# Antibody edits against Arabidopsis Fimbrin-3

The target is the calponin-homology domain of Fimbrin-3 from Arabidopsis thaliana: DMTDSEIISWANRKVRIMGRKSQIESFKDKSLSSGLFFLDLLWAVEPRVVNWNLVTKGESDDEKRLNATYIVSVARKLGCSVFLLPEDIVEVNQKMILILTASIMYWSL

The starting Fv, numbered sequentially along its heavy (H:) and light (L:) chains: VH: QVQLVESGGGLVQPGGSLRLSCAASGFTISSVHMSWVRQAPGKGLEWVSAISDHRGLTYYADSVKGRFTISRDNSKNTLYLQMNSLRAEDTAVYYCARPSEETDRANAFGVWGQGTLVTVSS VL: QSALTQPASVSGSPGQSITISCTGTSSDVDDYSTVSWYQQHPGKAPKLMIYGDDDRPSGVSNRFSGSKSGNTASLTISGLQAGDEADYYCSSLIKQTNQQVFGTGTKVEIK

Predicted structure:
């Protein structure tokens, strides 16, 4: 029912309303590999689920993988029923990025 | 058209209680992040508490945690701040505030009420 | 919970530019947070002047501009006018606690 553009706009607005600067232009946005946008988004919809002491800067490959692993863990705790691997985030797998973003949106509604 | 009007301020003894109200018009209060901000006479602004939009999550400054409770009544379109165990340092003008539609950021208070004075004194 | 640090006062002559600093830590003022600025005249509620580090609400003069670098945000007022004499506050959000925090406030004086 919603277009990719509408889902992106929703996600960006959710992050922005909670005072964060991160945003994406598309589900292929290379900045997604750091995991920081998704951690901002998860925090924005449910602040209690993200422990910022577990979040890295997302600059090195190891840091990206830690963030991605944490994202998968948080999404599962919320009951976002996606078949998601940390690699899907780190490598910016467009289809899996869309599914994760939409799952978070649907959970928060 | 968007307007916030605080009421309920007054003189209260230390240890007493007081409930502030913030009547909202021009928007649905549950759709917006709402905050209370206070300012002691001659002092700066201090954020006190917030309640999030639809989900209604609440947040408090450490100085008031456990003593103040933010809430809302959606049928009356009104925000509340229940203040218990009041202390002299709670003396301040209390504002309610929200983001404007243009800014649409919980940390950018574009709309403010006029404030209501709370004085805690023997 | 610590207030963001601002100078107690800044002064300038009519027509000059001044800059007010707002310094925090990585927990409240960094590359990914946003800072807002408020103007307050005596006896009045604060007025939002800058949000999102550098955006101006409708109706705010372009003489007001914002910037942020590292842990410091700045508000610049160009073309100082008598009506700019007021108290100015910055604010941000502490991400670990979801608490908002204001700066200590700066009085702008026109000489």
């Amino acid at each position: 029912d919603m277009t990719d553009s509408e889902i992106i706009s929703w996600a960006n607005r959710k992050v922005r309303i909670m005072g964060r600067k991160s945003q994406i232009e598309s589900f292929k946005d290379k900045s997604l590999s750091s995991g920081l946008f998704f951690l901002d988004l998860l925090w924005a919809v449910e602040p209690r689920v993200v422990n910022w002491n577990l979040v890295t800067k997302g600059e090195s490959d190891d840091e990206k993988r830690l963030n991605a692993t944490y994202i998968v863990s948080v999404a599962r705790k919320l009951g976002c029923s996606v078949f998601l691997l940390p690699e899907d985030i780190v490598e910016v797998n467009q289809k899996m990025i869309l599914i994760l973003t939409a799952s978070i949106m649907y959970w928060s509604l | 058209q968007v307007q916030l009007v605080e009421s309920g301020g007054g003189l209260v003894q230390p240890g007493g209680s007081l409930r502030l109200s913030c009547a909202a018009s021009g928007f649905t209060i549950s759709s917006v992040h709402m905050s209370w901000v206070r300012q002691a006479p001659g002092k700066g602004l201090e954020w006190v508490s917030a309640i999030s939009d639809h989900r209604g999550l609440t947040y408090y400054a450490d100085s008031v945690k456990g003593r103040f409770t933010i809430s809302r009544d959606n049928s009356k379109n009104t925000l509340y701040l229940q203040m218990n165990s009041l202390r002299a340092e709670d003396t301040a003008v209390y504002y309610c505030a929200r983001p404007s539609e243009e800014t649409d950021r919980a940390n950018a208070f574009g709309v403010w009420g006029q404030g209501t004075l709370v004085t805690v004194s023997s | 919970q610590s207030a963001l640090t601002q100078p107690a006062s800044v002064s300038g002559s009519p027509g000059q530019s001044i800059t007010i600093s707002c310094t925090g830590t990585s927990s409240d003022v960094d590359d990914y947070s946003t800072v807002s600025w408020y103007q307050q005249h005596p006896g009045k509620a604060p007025k939002l002047m800058i949000y999102g580090d550098d955006d101006r609400p409708s109706g705010v003069s372009n003489r007001f501009s914002g910037s942020k670098s590292g842990n410091t945000a700045s508000l610049t007022i160009s073309g100082l006018q008598a009506g700019d004499e007021a108290d100015y506050y910055c604010s941000s959000l502490i991400k670990q606690t979801n608490q908002q925090v204001f700066g200590t406030g700066t009085k702008v004086e026109i000489k």

Every structure and effect reported here is a computational prediction, not a measurement.

## Round 1

H:Arg55→Asp + L:Leu93→Phe is predicted to diminish binding sharply. In CDR-H2, H:Arg55 forms a salt bridge with target Glu46 and a hydrogen bond to the Val45 backbone, while L:Leu93 of CDR-L3 rests on target Trp43. The variant cannot be placed reliably. Aspartate may repel Glu46, or phenylalanine may crowd Trp43.

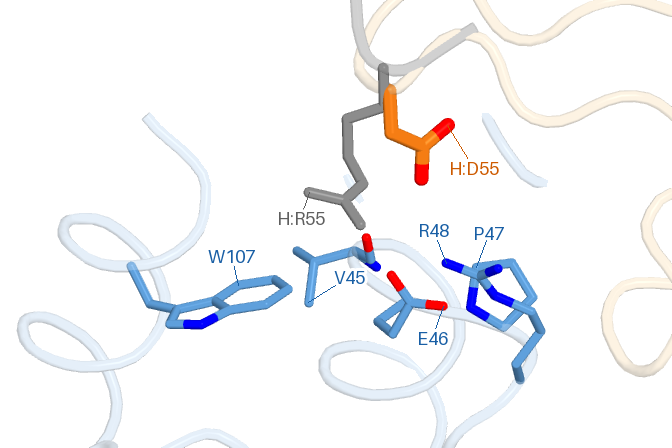
H:Arg55→Asp near target Val45, Glu46 and Arg48, overlaid on the earlier pose, with the old side chain gray, the new orange and target residues blue. Throughout, dashed lines are the polar contacts of just the one model drawn; the text counts only contacts that most of the models share.

## Round 2

For H:Arg55→Asn + L:Gln96→Ile, the predicted effect is strongly negative. Neutral asparagine cannot form the Glu46 salt bridge, and isoleucine replaces a CDR-L3 side chain lying against target Trp52. No dependable pose emerges, and either edit could be responsible.

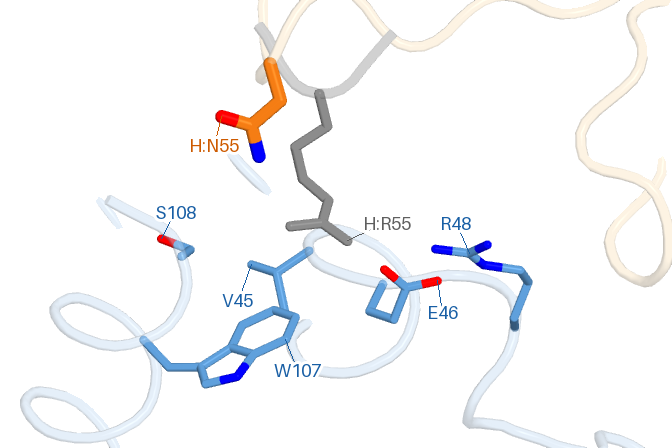
H:Arg55→Asn beside target Val45, Glu46 and Arg48.

## Round 3

H:Arg55→Glu + H:Asp104→Ile also has a large negative predicted effect. H:Asp104, in CDR-H3, pairs with the target's helical Arg13 and Arg16. Both edits remove a complementary charge, which plausibly explains why the binder's position becomes uncertain.

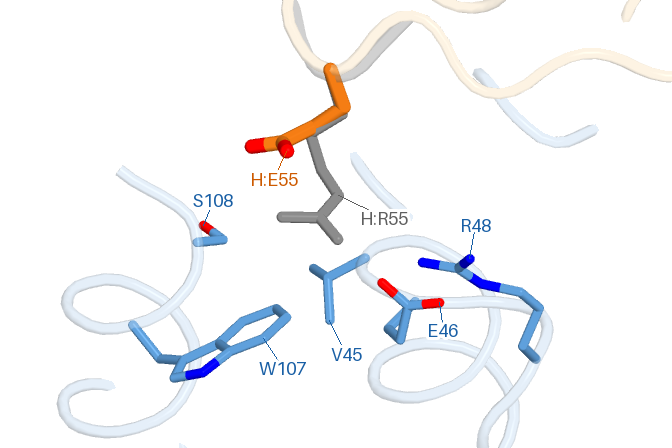
H:Arg55→Glu near target Glu46 and Arg48, overlaid on the earlier pose.

## Round 4

H:Arg105→Lys + L:Ser33→Thr is predicted to diminish binding greatly. H:Arg105 of CDR-H3 lies against target Arg16 despite their shared charge, and L:Ser33 of CDR-L1 only grazes the Gly19–Lys21 loop. Both edits are conservative, yet the pose becomes unreliable, and the contacts offer no clear reason.

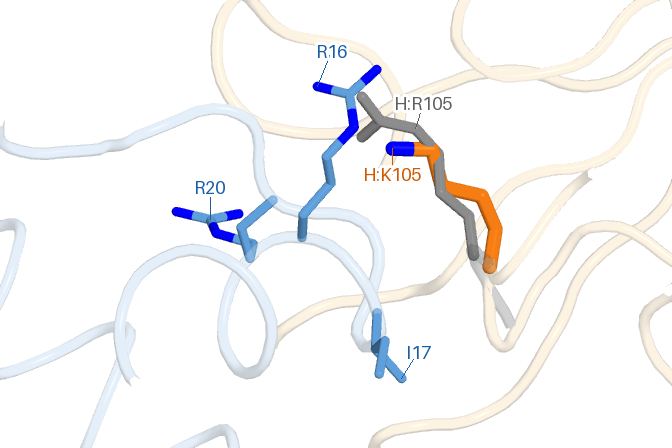
H:Arg105→Lys with target Arg16, Ile17 and Arg20.

## Round 5

With H:Leu57→Arg, the predicted effect is neutral. This CDR-H2 position trades nonpolar contact with target Pro47 for a salt bridge to Glu46, and H:Arg55 gains a hydrogen bond to the target's Ser108 backbone. Gains and losses seem to cancel, and the starting design stays.

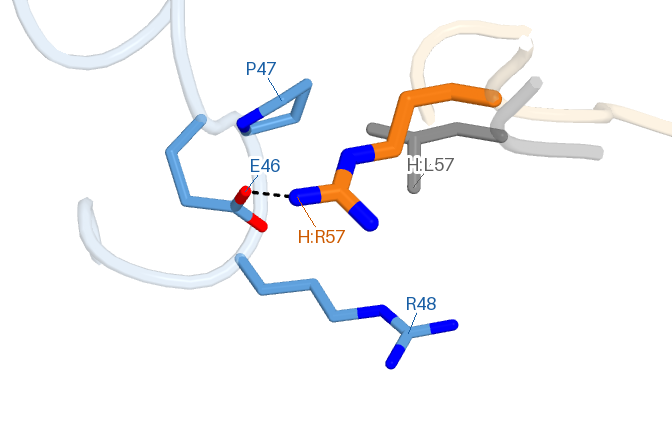
H:Leu57→Arg beside target Glu46, Pro47 and Arg48.

## Round 6

The predicted effect of H:Leu57→Arg + L:Asp53→Gln is strongly negative. Glutamine removes a CDR-L2 salt bridge to target Lys21, and no trustworthy pose results. Because H:Leu57→Arg alone is neutral, suspicion falls on the glutamine or the combination, though not necessarily on the lost charge.

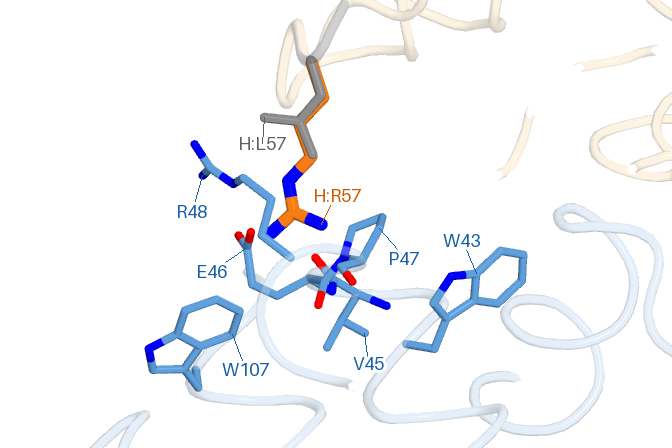
H:Leu57→Arg near target Glu46 and Pro47, overlaid on the earlier pose.

## Round 7

L:Tyr32→Gln + L:Asn98→Met is predicted to boost binding and becomes the best design so far. In CDR-L1, glutamine keeps the main-chain hydrogen bond with target Lys21 and exchanges packing on Leu36 for a hydrogen bond to the Ser22 backbone. In CDR-L3, asparagine touches only target Trp43, whereas flexible, nonpolar methionine also reaches Met18 and Pro47.

Nearby, L:Asp30 gains a salt bridge to target Arg20, and L:Lys95 settles against Trp43 as L:Leu93 leaves it. Either edit could account for the improvement.

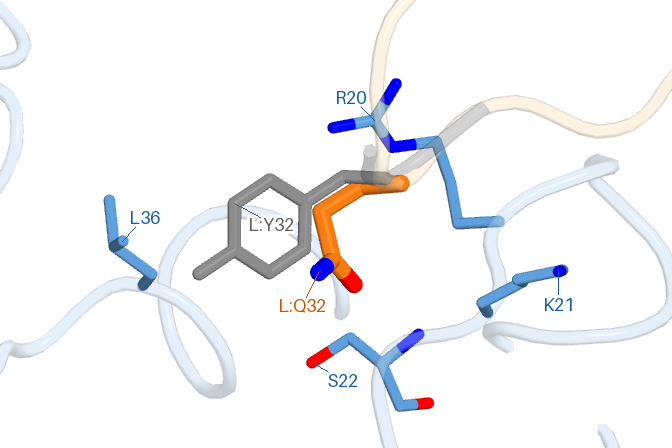
L:Tyr32→Gln with target Arg20, Lys21, Ser22 and Leu36.

## Round 8

For L:Ser33→Thr alone, the predicted effect is positive, and the edit is carried forward. Where serine only brushes the target loop, threonine hydrogen-bonds to Arg20, and L:Gln32 now leans on that arginine too. The branched side chain may hold its hydroxyl in a more useful orientation. The loss in round 4 therefore probably reflects H:Arg105→Lys or the earlier background.

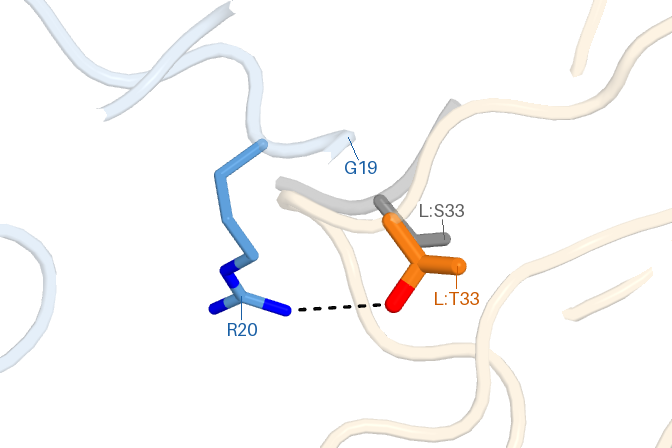
L:Ser33→Thr beside target Gly19 and Arg20.

## Round 9

L:Lys95→Pro is predicted to diminish binding substantially relative to the best design so far. Proline keeps the backbone hydrogen bond to target Trp43 and the packing on Trp43 and Trp52, and removes a positive charge near Arg20. However, L:Asp30 and L:Gln32 lose their contacts with Arg20, and H:Asp104 its salt bridge to Arg16. An altered CDR-L3 may shift how the whole binder sits.

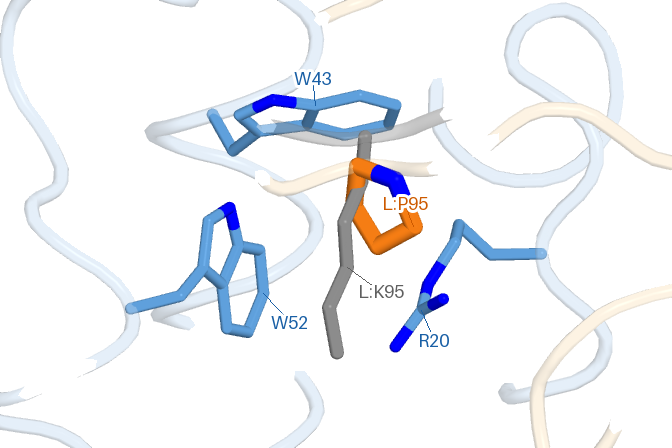
L:Lys95→Pro with target Arg20, Trp43 and Trp52.

## Round 10

L:Asp31→Tyr has a large negative predicted effect. Either side chain at this CDR-L1 position scarcely reaches target Lys21. L:Gln32 loses its hydrogen bond to the target's Ser22 backbone, while L:Gln96 gains one to the Trp52 backbone. This exchange does little to explain so large a loss.

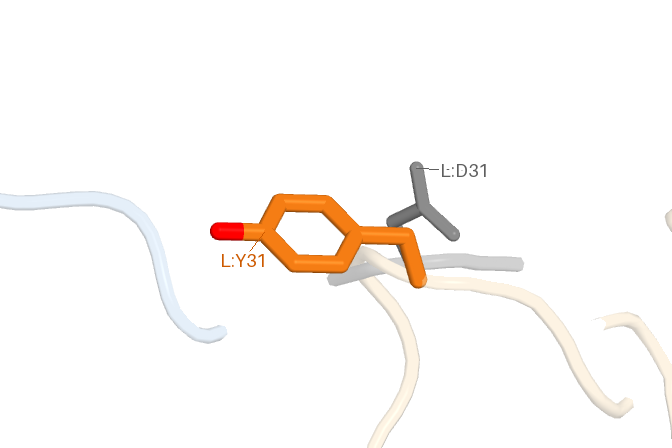
L:Asp31→Tyr, with no target residue close enough to be drawn.

## Round 11

With L:Thr34→His, the predicted effect is strongly negative. This CDR-L1 threonine makes two hydrogen bonds to the backbone of target Gly19. Histidine still lies against Gly19 and Lys21 but makes neither bond, and the polar contacts of L:Asp30, L:Gln32 and L:Thr33 with Arg20 and Ser22 disappear. The bulkier ring probably disturbs the close fit between the two loops.

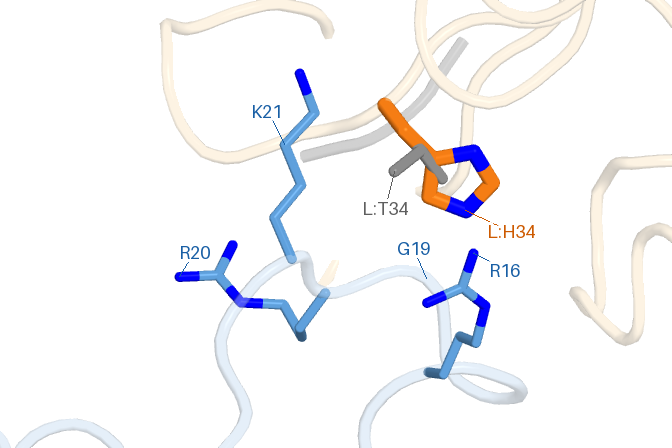
L:Thr34→His with target Gly19, Arg20 and Lys21.

## Round 12

H:Arg105→Tyr + L:Lys95→Pro is predicted to diminish binding markedly. Tyrosine preserves the packing on target Arg16 without the like charge, but the losses of round 9 recur, and proline no longer touches Trp52. Since proline alone is so costly, tyrosine's own effect remains unclear.

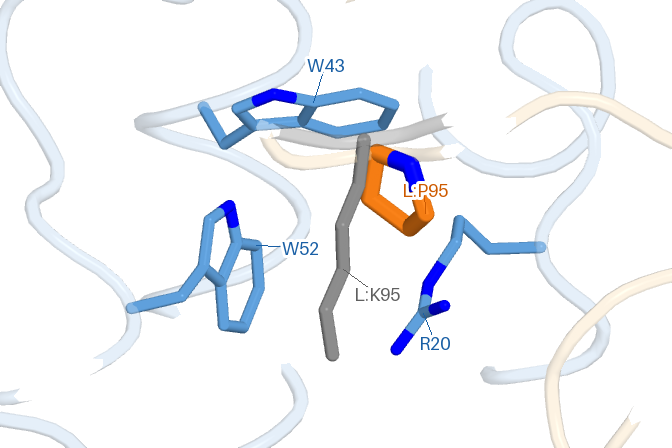
L:Lys95→Pro with target Arg20, Trp43 and Trp52.

## Round 13

The predicted effect of H:His54→Lys + L:Asp53→Ser is positive, making this the best design so far. In CDR-H2, lysine gives up histidine's hydrogen bond to the target's Ser108 backbone and finds no lasting partner. Serine gives up the salt bridge to target Lys21, hardly touching that residue.

These losses do not explain the gain. However, framework L:Lys68 no longer sits near the like-charged Lys21, which in the new design pairs with L:Asp54 and hydrogen-bonds to the L:Gly52 backbone. A small serine may allow this arrangement where the glutamine of round 6 does not, although neither edit here is tested alone.

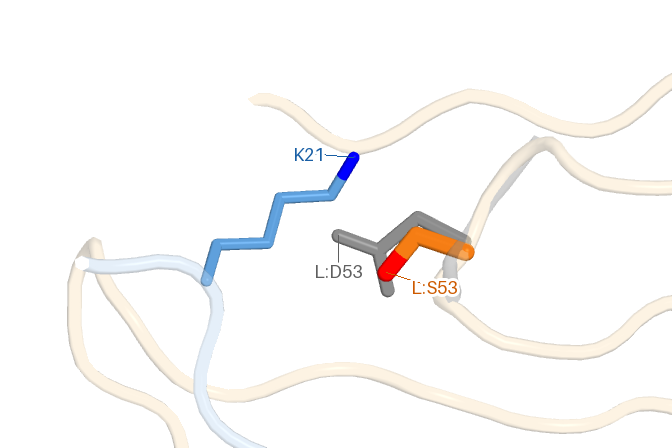
L:Asp53→Ser beside target Lys21.

## Round 14

H:Asp104→Glu + L:Gln32→Tyr is predicted to diminish binding severely. H:Asp104 now pairs with target Arg13 and rests on Ile17, and glutamate keeps the charge but lengthens the side chain. Restoring tyrosine removes the amide suited to the target's Ser22 backbone. The pose is too uncertain to show which matters more.

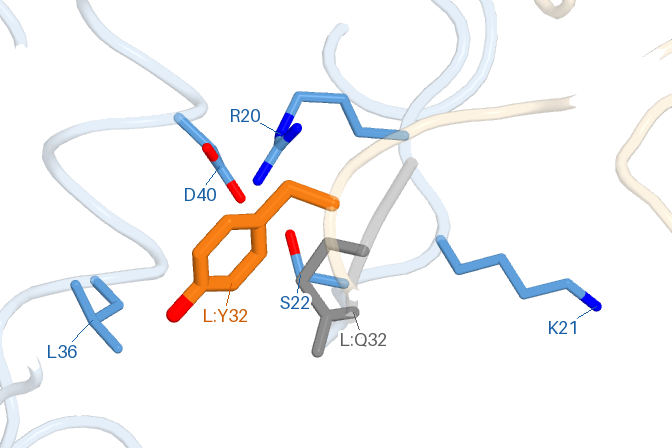
L:Gln32→Tyr near target Arg20, Lys21 and Ser22, overlaid on the earlier pose.

## Round 15

For H:Arg55→His + L:Lys95→Val, the predicted effect is large and negative. Shorter, mostly uncharged histidine loses the bonds to target Val45 and Glu46 and makes no steady replacement. Valine retains the Trp43 and Trp52 contacts and adds packing on Arg20. The contacts point toward the missing arginine, but valine may also contribute.

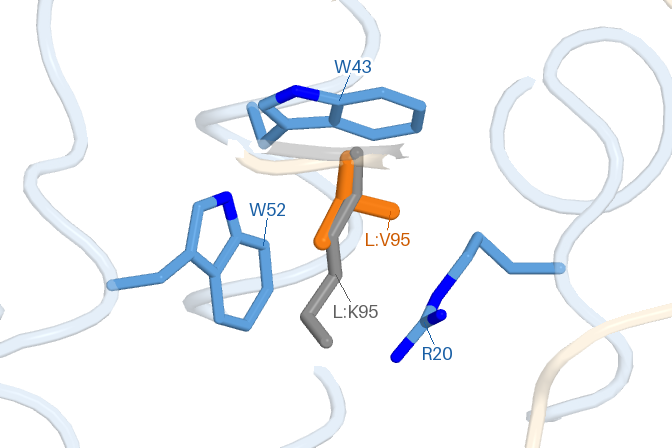
L:Lys95→Val with target Arg20, Trp43 and Trp52.

## Round 16

L:Asp30→Tyr + L:Thr34→Asn is predicted to diminish binding greatly. Tyrosine cannot form the salt bridge to target Arg20, and asparagine changes the side chain fitted against Gly19. The model yields no reliable pose, perhaps because CDR-L1 is disturbed at two attachment points.

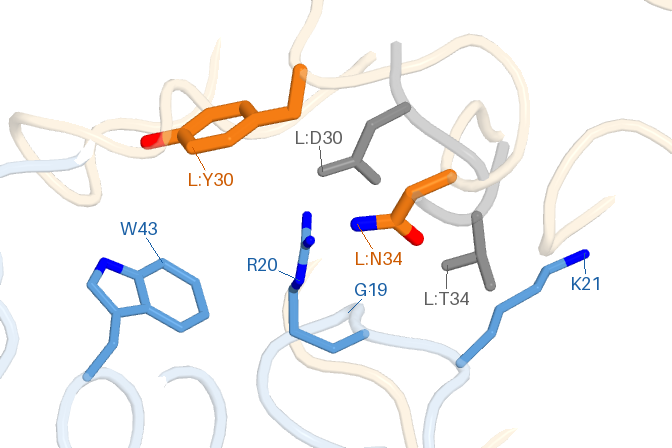
L:Thr34→Asn + L:Asp30→Tyr with target Gly19, Arg20, Lys21 and Trp43.

## The final design and what the target favors

The best design overall comes from round 13 and carries H:His54→Lys + L:Tyr32→Gln + L:Ser33→Thr + L:Asp53→Ser + L:Asn98→Met. Its interface is modelled with confidence, and its predicted binding is far better than at the start.

Final sequence: VH: QVQLVESGGGLVQPGGSLRLSCAASGFTISSVHMSWVRQAPGKGLEWVSAISDKRGLTYYADSVKGRFTISRDNSKNTLYLQMNSLRAEDTAVYYCARPSEETDRANAFGVWGQGTLVTVSS VL: QSALTQPASVSGSPGQSITISCTGTSSDVDDQTTVSWYQQHPGKAPKLMIYGSDDRPSGVSNRFSGSKSGNTASLTISGLQAGDEADYYCSSLIKQTMQQVFGTGTKVEIK

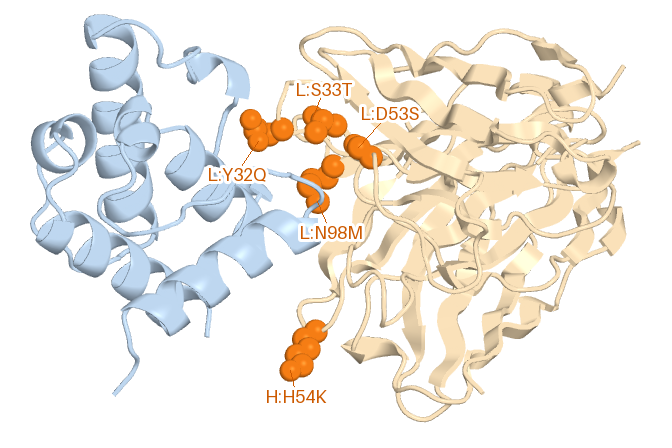
The whole final complex, with the target pale blue, the binder pale orange and side chains that differ from the start as orange spheres.

The predictions favor compact, polar side chains along the target's Gly19–Ser22 loop: L:Gln32, L:Thr33 and L:Thr34 for hydrogen bonds, with L:Asp30 and L:Asp54 meeting Arg20 and Lys21. The target's Met18, Trp43, Pro47 and Trp52 suit side chains offering nonpolar surface, supplied by L:Met98, L:Leu93, L:Lys95 and L:Gln96.

On the heavy chain, they favor a long, positive H:Arg55 at target Glu46 and a short, acidic H:Asp104 at Arg13, beside H:Arg105 on Arg16 and the H:Ala106 backbone bonded to Ile17. Every variant replacing H:Arg55, H:Asp104 or H:Arg105 fares much worse, though always alongside another edit.

The predictions most clearly disfavor tyrosine at L:31, histidine at L:34 and proline at L:95. They also caution against judging an edit by charge alone, since an added salt bridge at H:57 brings no gain and removing a like charge at L:95 accompanies a large loss.